Q: What is the target, and what is the site like?

A: It is phenylalanine 4-monooxygenase, the enzyme that converts phenylalanine to tyrosine, represented here by part of its chain. The site is made of helices and adjoining loops, and mixes aromatic, aliphatic and charged side chains.

Q: The target sequence is: NNYHLVLLQCYWFTVEFGLCRQEGQLKAFGAGLLSSFGELQYCLSDKPQRKPFEPSVTALQTYPITEYQPLYFVAESFEDAKDKMM

The starting minibinder is: EYYKKILKILREDPELREEFYEIIRKYKTSSPKKIFVELFFLIQEARYIYIFKVKNKKDLPENRIKRRESFFKLPKIFEKAVENGSFEEVIFN

Here is the predicted structure of the unmutated complex.
């Protein structure tokens, strides 16, 4: 039973550093992004990778702690991310 | 410290507090995973309120490690509350 590990990994890539689409536009919704002036600009630039948010993929993704995220996951919405984690 | 400010917003905002009670009411009929996810996303709404109320973004914790550590306490607090069945005590006291 590893749902705690899955939730902690997915937490990072949604609640903290998640991106979503809103009316076709890429938006930041993670609180880590919204509270970081520099990373908010960076996360929507052309520099980082982006993948669709899928818990089976996202839960296995490694990430740095002390630097901007090189990869973000994109959910269809805040509610979509929440529903997929259930 | 930072997470305490977030919990204060959750406690004081009538709509968020009511949503908290709705989630807790579901506790015995829902899996722990679902309750966990519901609480994570509810507390995120309180974080949005805090972030948007801060007039100057410089007043937010700028140290990424300390900010990250502070926010990781919230999920662990919820994990403990789920394990112990003490949601109200953990969140509102």
């Amino acid at each position: 039973n590893n749902y705690h590990l899955v939730l902690l990994q997915c937490y990072w890539f949604t609640v903290e550093f998640g991106l979503c689409r809103q009316e076709g536009q890429l938006k930041a919704f993670g609180a880590g992004l919204l509270s970081s002036f520099g990373e908010l600009q960076y996360c929507l630039s052309d520099k980082p990778q982006r993948k669709p948010f899928e818990p089976s993929v996202t839960a296995l993704q490694t990430y740095p702690i002390t630097e901007y995220q090189p990869l973000y996951f994109v959910a269809e919405s805040f509610e979509d991310a929440k529903d997929k984690m259930m | 410290e930072y997470y305490k400010k977030i919990l204060k917003i959750l406690r004081e905002d009538p709509e968020l507090r009511e949503e908290f009670y709705e989630i807790i009411r579901k506790y015995k009929t829902s899996s722990p995973k679902k309750i966990f996810v519901e609480l994570f996303f509810l507390i995120q709404e309180a974080r949005y309120i805090y972030i948007f109320k801060v007039k100057n973004k410089k007043d937010l914790p700028e140290n990424r490690i300390k900010r990250r550590e502070s926010f990781f306490k919230l999920p662990k607090i919820f994990e403990k509350a789920v394990e112990n069945g003490s949601f109200e005590e953990v969140i509102f006291n």

How are its mutants judged?

A: Each is made from the best design so far and compared with it. All structures and changes in binding are computed, and none is confirmed by measurement.

Q: What do the binder mutations R68→K and F71→P do?

A: Both are in helix 4, with unknown contacts because the starting design cannot be placed reliably on the target. The pair is predicted to be deleterious. Placement remains uncertain, and proline may disrupt the helix.

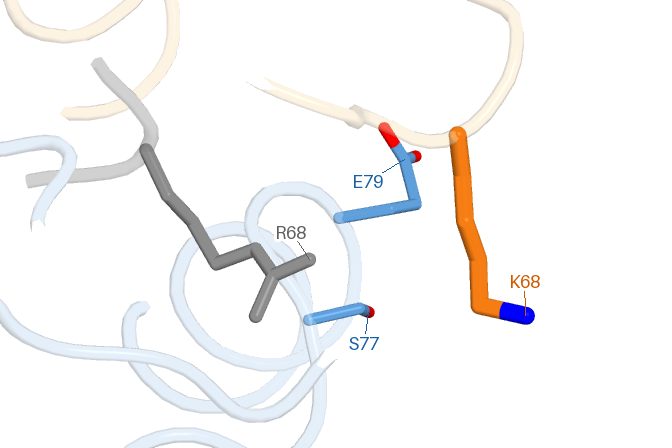
R68→K near target S77 and E79, with the old binder overlaid on the new pose, the old side chain gray, the new one orange and target residues blue. The close-ups each come from a single predicted structure, whose polar contacts are dashed; the text follows the consensus of the predictions, so the two can differ.

Q: What about K33→W, F41→Q and F72→D?

A: K33 and F41 lie in binder helix 3 and F72 in helix 4, again without known partners. This mutant is less likely to bind, by the model. It has no dependable pose either, though replacing two phenylalanines with polar residues may remove useful hydrophobic surface.

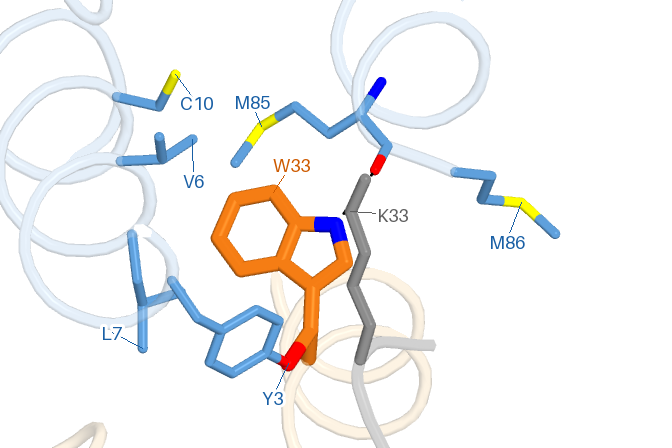
K33→W near target Y3, L7 and M86.

Q: And F36→M, F40→I and Y48→V?

A: These replace three aromatics of helix 3, whose contacts are undefined. Predicted affinity is much higher, and all three are carried forward. The binder now has a defined position: I40 lies against target Y11 and V15, V48 grazes target L34, and M36 has no consistent partner. Less bulk may let the helix settle, but no single mutation can take the credit.

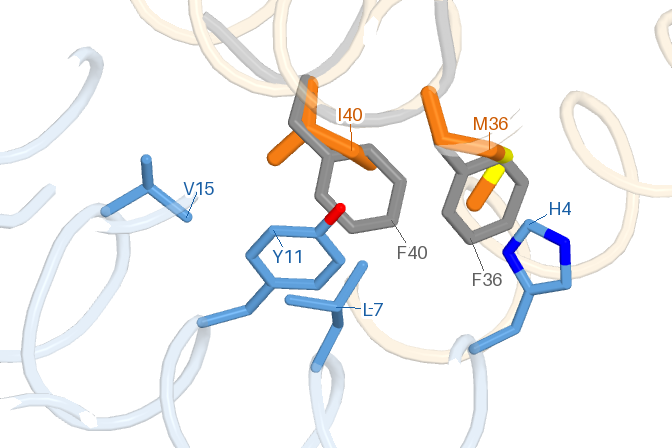
F40→I and F36→M near target H4, L7, Y11 and V15.

Q: How do K33→I, E38→W and K57→Y fare?

A: Binder K33 rests on target Y3, E38 forms a salt bridge with target K82 and touches M86, and loop residue K57 brushes target F37. The mutations are predicted to impair binding severely. No reliable pose remains, perhaps partly because the charge pair is lost.

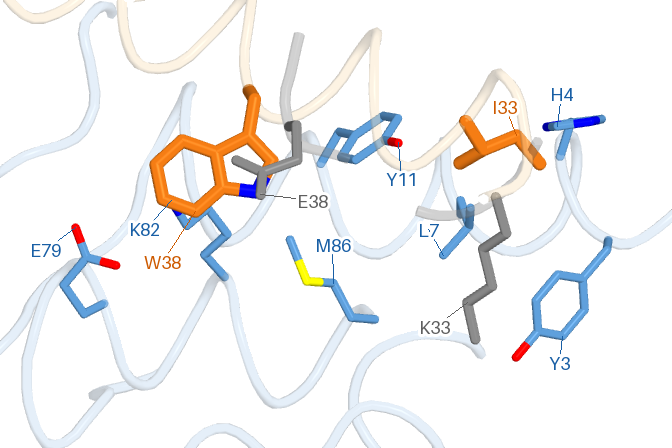
K33→I and E38→W overlaid on the earlier pose, near target Y3, K82 and M86.

Q: What happens with I51→M and R68→Y?

A: Binder I51 sits against target A31, L34 and S35. R68 lies on target W12 and F17, pairs with E39 and hydrogen-bonds to the target's I65 backbone. The mutant is far inferior by the score and cannot be placed with confidence. Tyrosine cannot supply the salt bridge, and flexible methionine may fit less snugly than isoleucine.

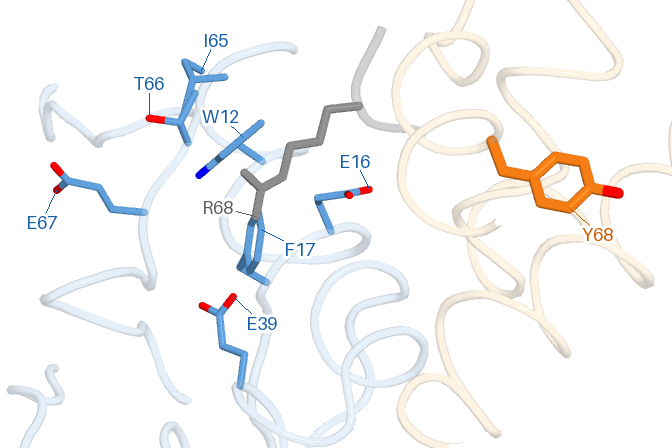
R68→Y overlaid on the earlier pose, near target W12, F17 and E39.

Q: What of K33→R, F41→W and D59→S?

A: Binder K33 meets target Y3, and loop residue D59 meets target S36. F41 nestles among target V15, F78, A81, K82 and M85. Predicted affinity is much lower, and the pose becomes uncertain. Tryptophan may be too large for that pocket, although its effect is not isolated.

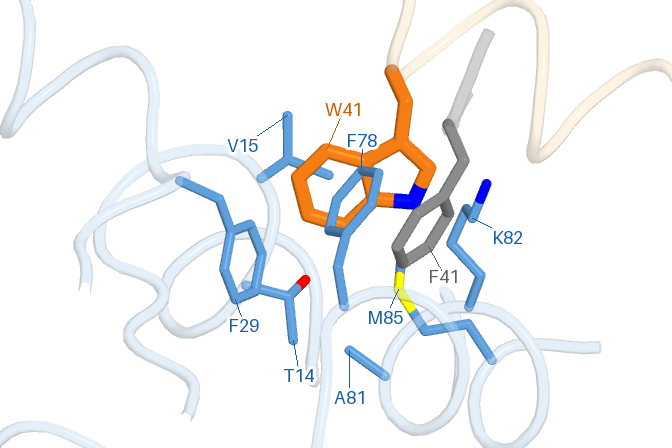
F41→W near target V15, F78, K82 and M85.

Q: And I40→K, Q44→V and D59→H?

A: Binder I40 covers target Y11 and V15, and D59 touches target S36. Q44 hydrogen-bonds to the target backbone at V15 and F29 and leans on V15 and F78. The set is predicted to be strongly deleterious, leaving no trustworthy pose. Lysine probably puts a charge on a hydrophobic patch, and valine's side chain cannot form hydrogen bonds.

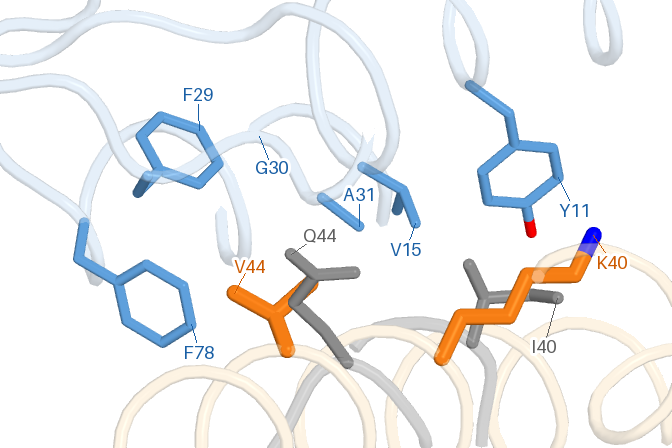
Q44→V and I40→K near target Y11, V15 and F29.

Q: What do K33→F and V37→F do?

A: Binder K33 contacts target Y3, while V37, a turn along helix 3, fits against target K82, M85 and M86. The mutant is far less likely to bind, by the model, and its position is unresolved. A ring may overfill the space that valine occupies.

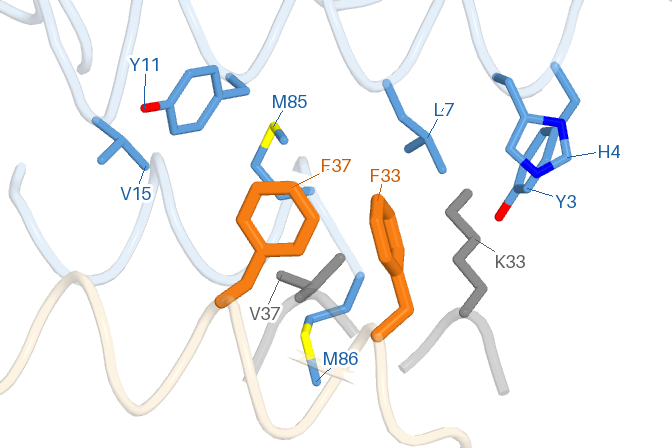
V37→F and K33→F near target Y3, M85 and M86.

Q: How about E38→D and R68→S?

A: Both old residues form salt bridges, E38 with target K82 and R68 with target E39. Predicted affinity is lower. D38 keeps its bridge but leaves target M86, which binder K34 now touches. S68 only skims target W12, so the loss of arginine's reach and charge is a plausible cause.

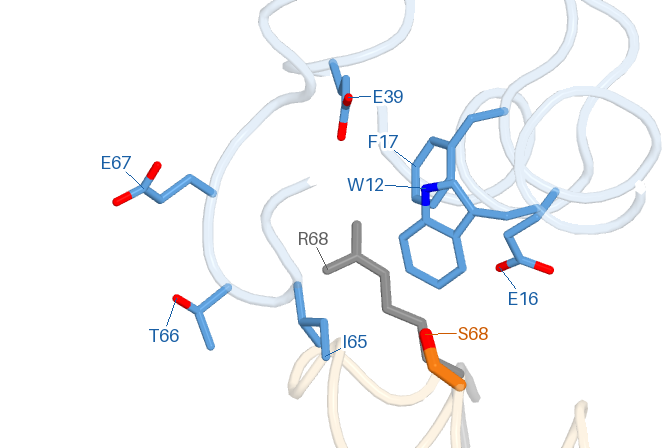
R68→S near target W12, F17, E39 and I65.

Q: What follows from M36→Q and F41→A?

A: Binder M36 has no lasting contact, whereas F41 fills the pocket between target V15, F78 and M85. The pair is predicted to impair binding greatly, and the binder cannot be placed reliably. Alanine presumably leaves the pocket empty, though glutamine could also affect the binder's own fold.

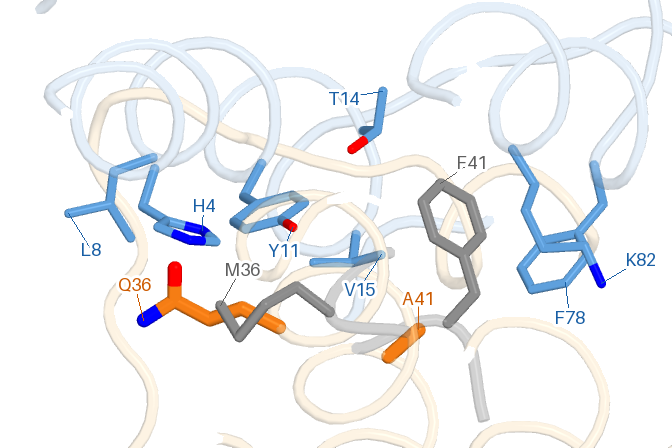
F41→A and M36→Q overlaid on the earlier pose, near target Y11, V15 and F78.

Q: And N56→L with P75→L?

A: Binder N56, in a loop, has no regular partner, and P75 in helix 4 just reaches target Y11. The pair is predicted to be beneficial, and both are kept. L56 meets target S35, and L75 meets target L8. Binder P61 and F72 gain contacts with target T66 and L8 respectively, while Q44 loses target F78. Added hydrophobic contact may help, as may removing a proline from a helix.

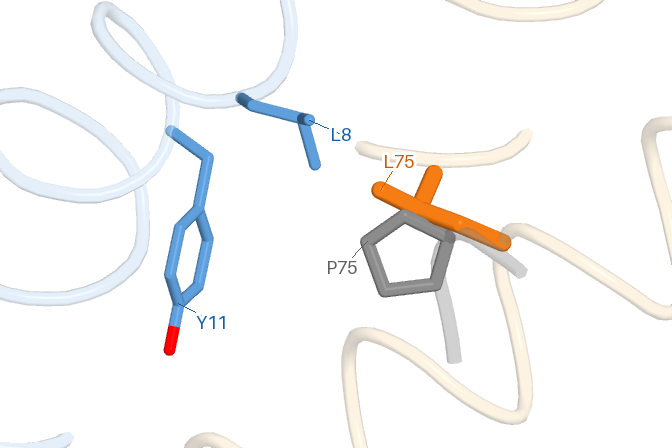
P75→L near target L8 and Y11.

Q: What about R47→T and R64→E?

A: Binder R47 pairs with target E16. R64 pairs with target E39, lies on F17 and hydrogen-bonds to the target backbone at I65 and E67. Predicted affinity is far lower, with no dependable pose. The likely reason is that both salt bridges go and a negative charge now faces an acidic patch.

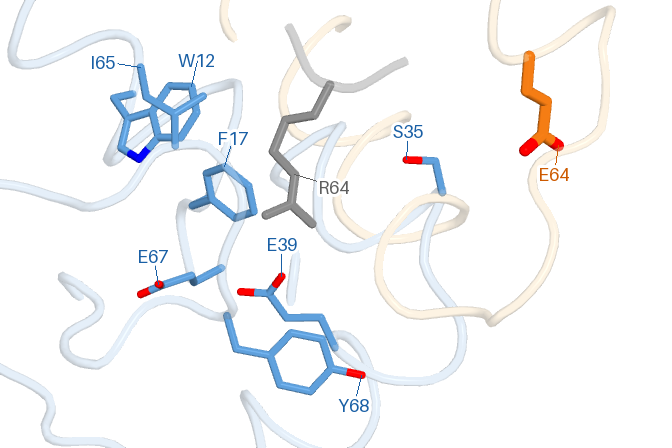
R64→E overlaid on the earlier pose, near target F17, E39, I65 and E67.

Q: How do F41→M, E45→Y and L56→H compare?

A: Binder F41 occupies its pocket, E45 lightly touches target F78, and L56 rests on target S35. The mutant is inferior by the score. M41 keeps target F78, K82 and M85 but loses V15 and A81. Y45 settles against target F78, and H56 has no stable contact. The tyrosine apparently fails to offset the packing lost elsewhere.

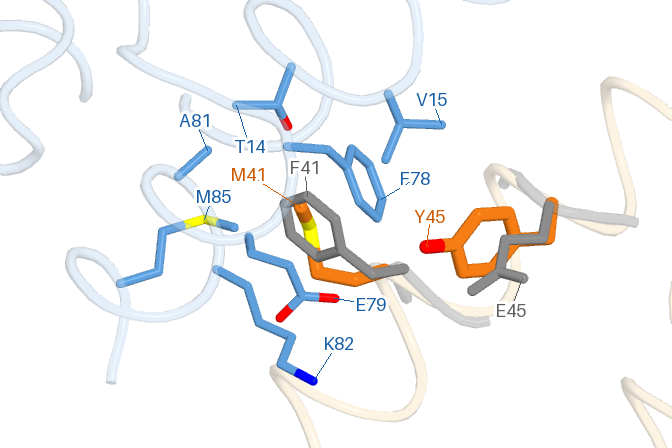
F41→M and E45→Y near target V15, F78, K82 and M85.

Q: What happens with I40→F and I65→R?

A: In the best design so far, I40 touches target L7 and V15, and binder I65 touches target T66. The mutations are predicted to improve binding, and both are carried forward. F40 spans target L7, Y11, V15 and M85, while R65 has no persistent partner. Binder P32 now meets target Y3, and R47 touches and hydrogen-bonds to target Y11.

The ring's wider coverage is the likelier cause, though it is not isolated. Since F40 is the starting residue, the earlier gain that included F40→I may owe more to F36→M or Y48→V.

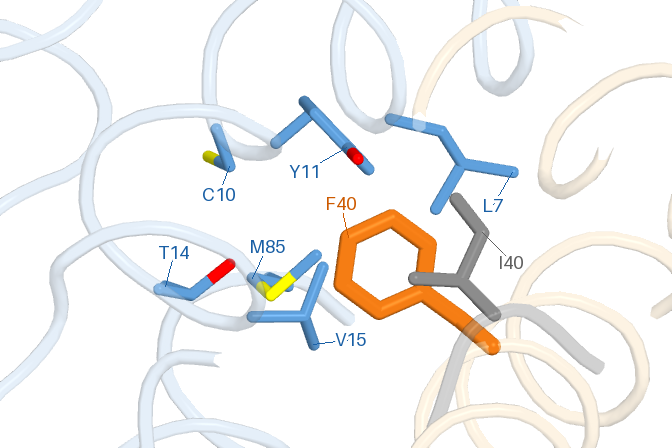
I40→F near target L7, Y11, V15 and M85.

Q: And F41→D with F72→W?

A: Binder F41 now contacts target A81, K82 and M85, and F72 lies across target L7, L8 and Y11. This mutant is much less likely to bind, by the model, and its placement is uncertain. Burying aspartate in a largely nonpolar pocket is probably costly, and tryptophan may add crowding.

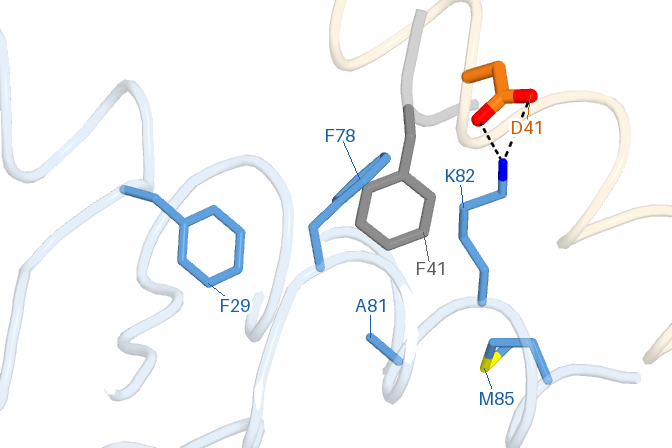
F41→D near target F78, A81, K82 and M85.

Q: What do K33→F and Q44→N do?

A: Binder K33 touches target Y3 and M86 and hydrogen-bonds to the latter's backbone. Q44 bonds to the target backbone at V15 and F29. The pair is predicted to be highly deleterious. F33 lies on target Y3 and M85, and N44 still touches target V15, but those hydrogen bonds are gone. Binder P32, R47 and R64 also lose packing against target Y3, Y11 and W12 respectively. Asparagine is probably too short to reach the backbone, and phenylalanine's side chain has no donor.

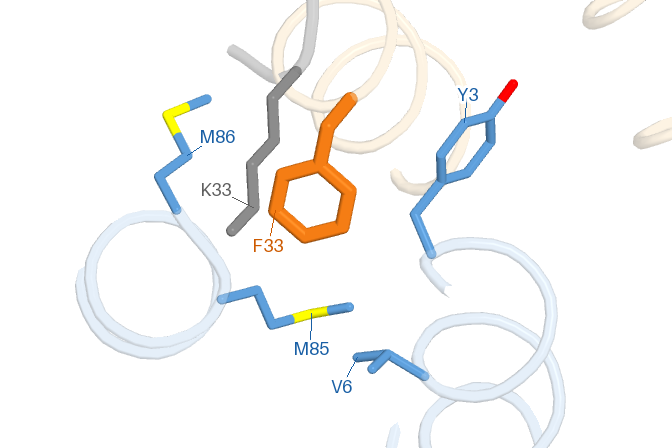
K33→F near target Y3, M85 and M86.

Q: Which design is best overall?

A: The one carrying F36→M, Y48→V, N56→L, I65→R and P75→L, whose predicted affinity is far higher than the start's. Its sequence is: EYYKKILKILREDPELREEFYEIIRKYKTSSPKKIMVELFFLIQEARVIYIFKVKLKKDLPENRRKRRESFFKLLKIFEKAVENGSFEEVIFN

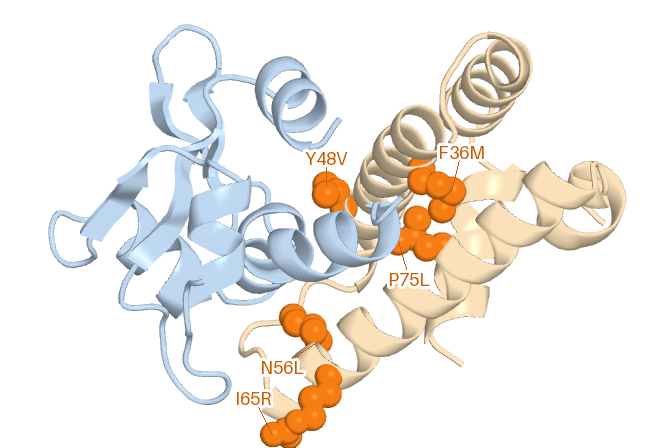
The whole final complex, with the target pale blue, the binder pale orange and side chains that differ from the start as orange spheres.

Q: What does this target want from a binder?

A: The predictions favor a hydrophobic face built from two helices. On binder helix 3, V37 and F41 fit beside target K82 and M85, F40 covers target L7, Y11 and V15, and compact V48 and I51 meet target L34. On helix 4, F71 and F72 flank target Y11. Methionine at 36 and leucines at 56 and 75 belong to favored combinations, but their separate effects are unknown.

Around that face, the predictions favor long polar side chains: Q44 and K33 to reach the target backbone, E38 to pair with target K82, and arginines at 47, 64 and 67 facing target E16 and E39. Arginine is also preferred at 68, which ends up against target Y11.

They disfavor replacing F41, adding charge to the hydrophobic face, enlarging V37, shortening Q44 and removing the arginines near the acidic patch. Each of these lessons is an inference, because every mutant changes several residues together.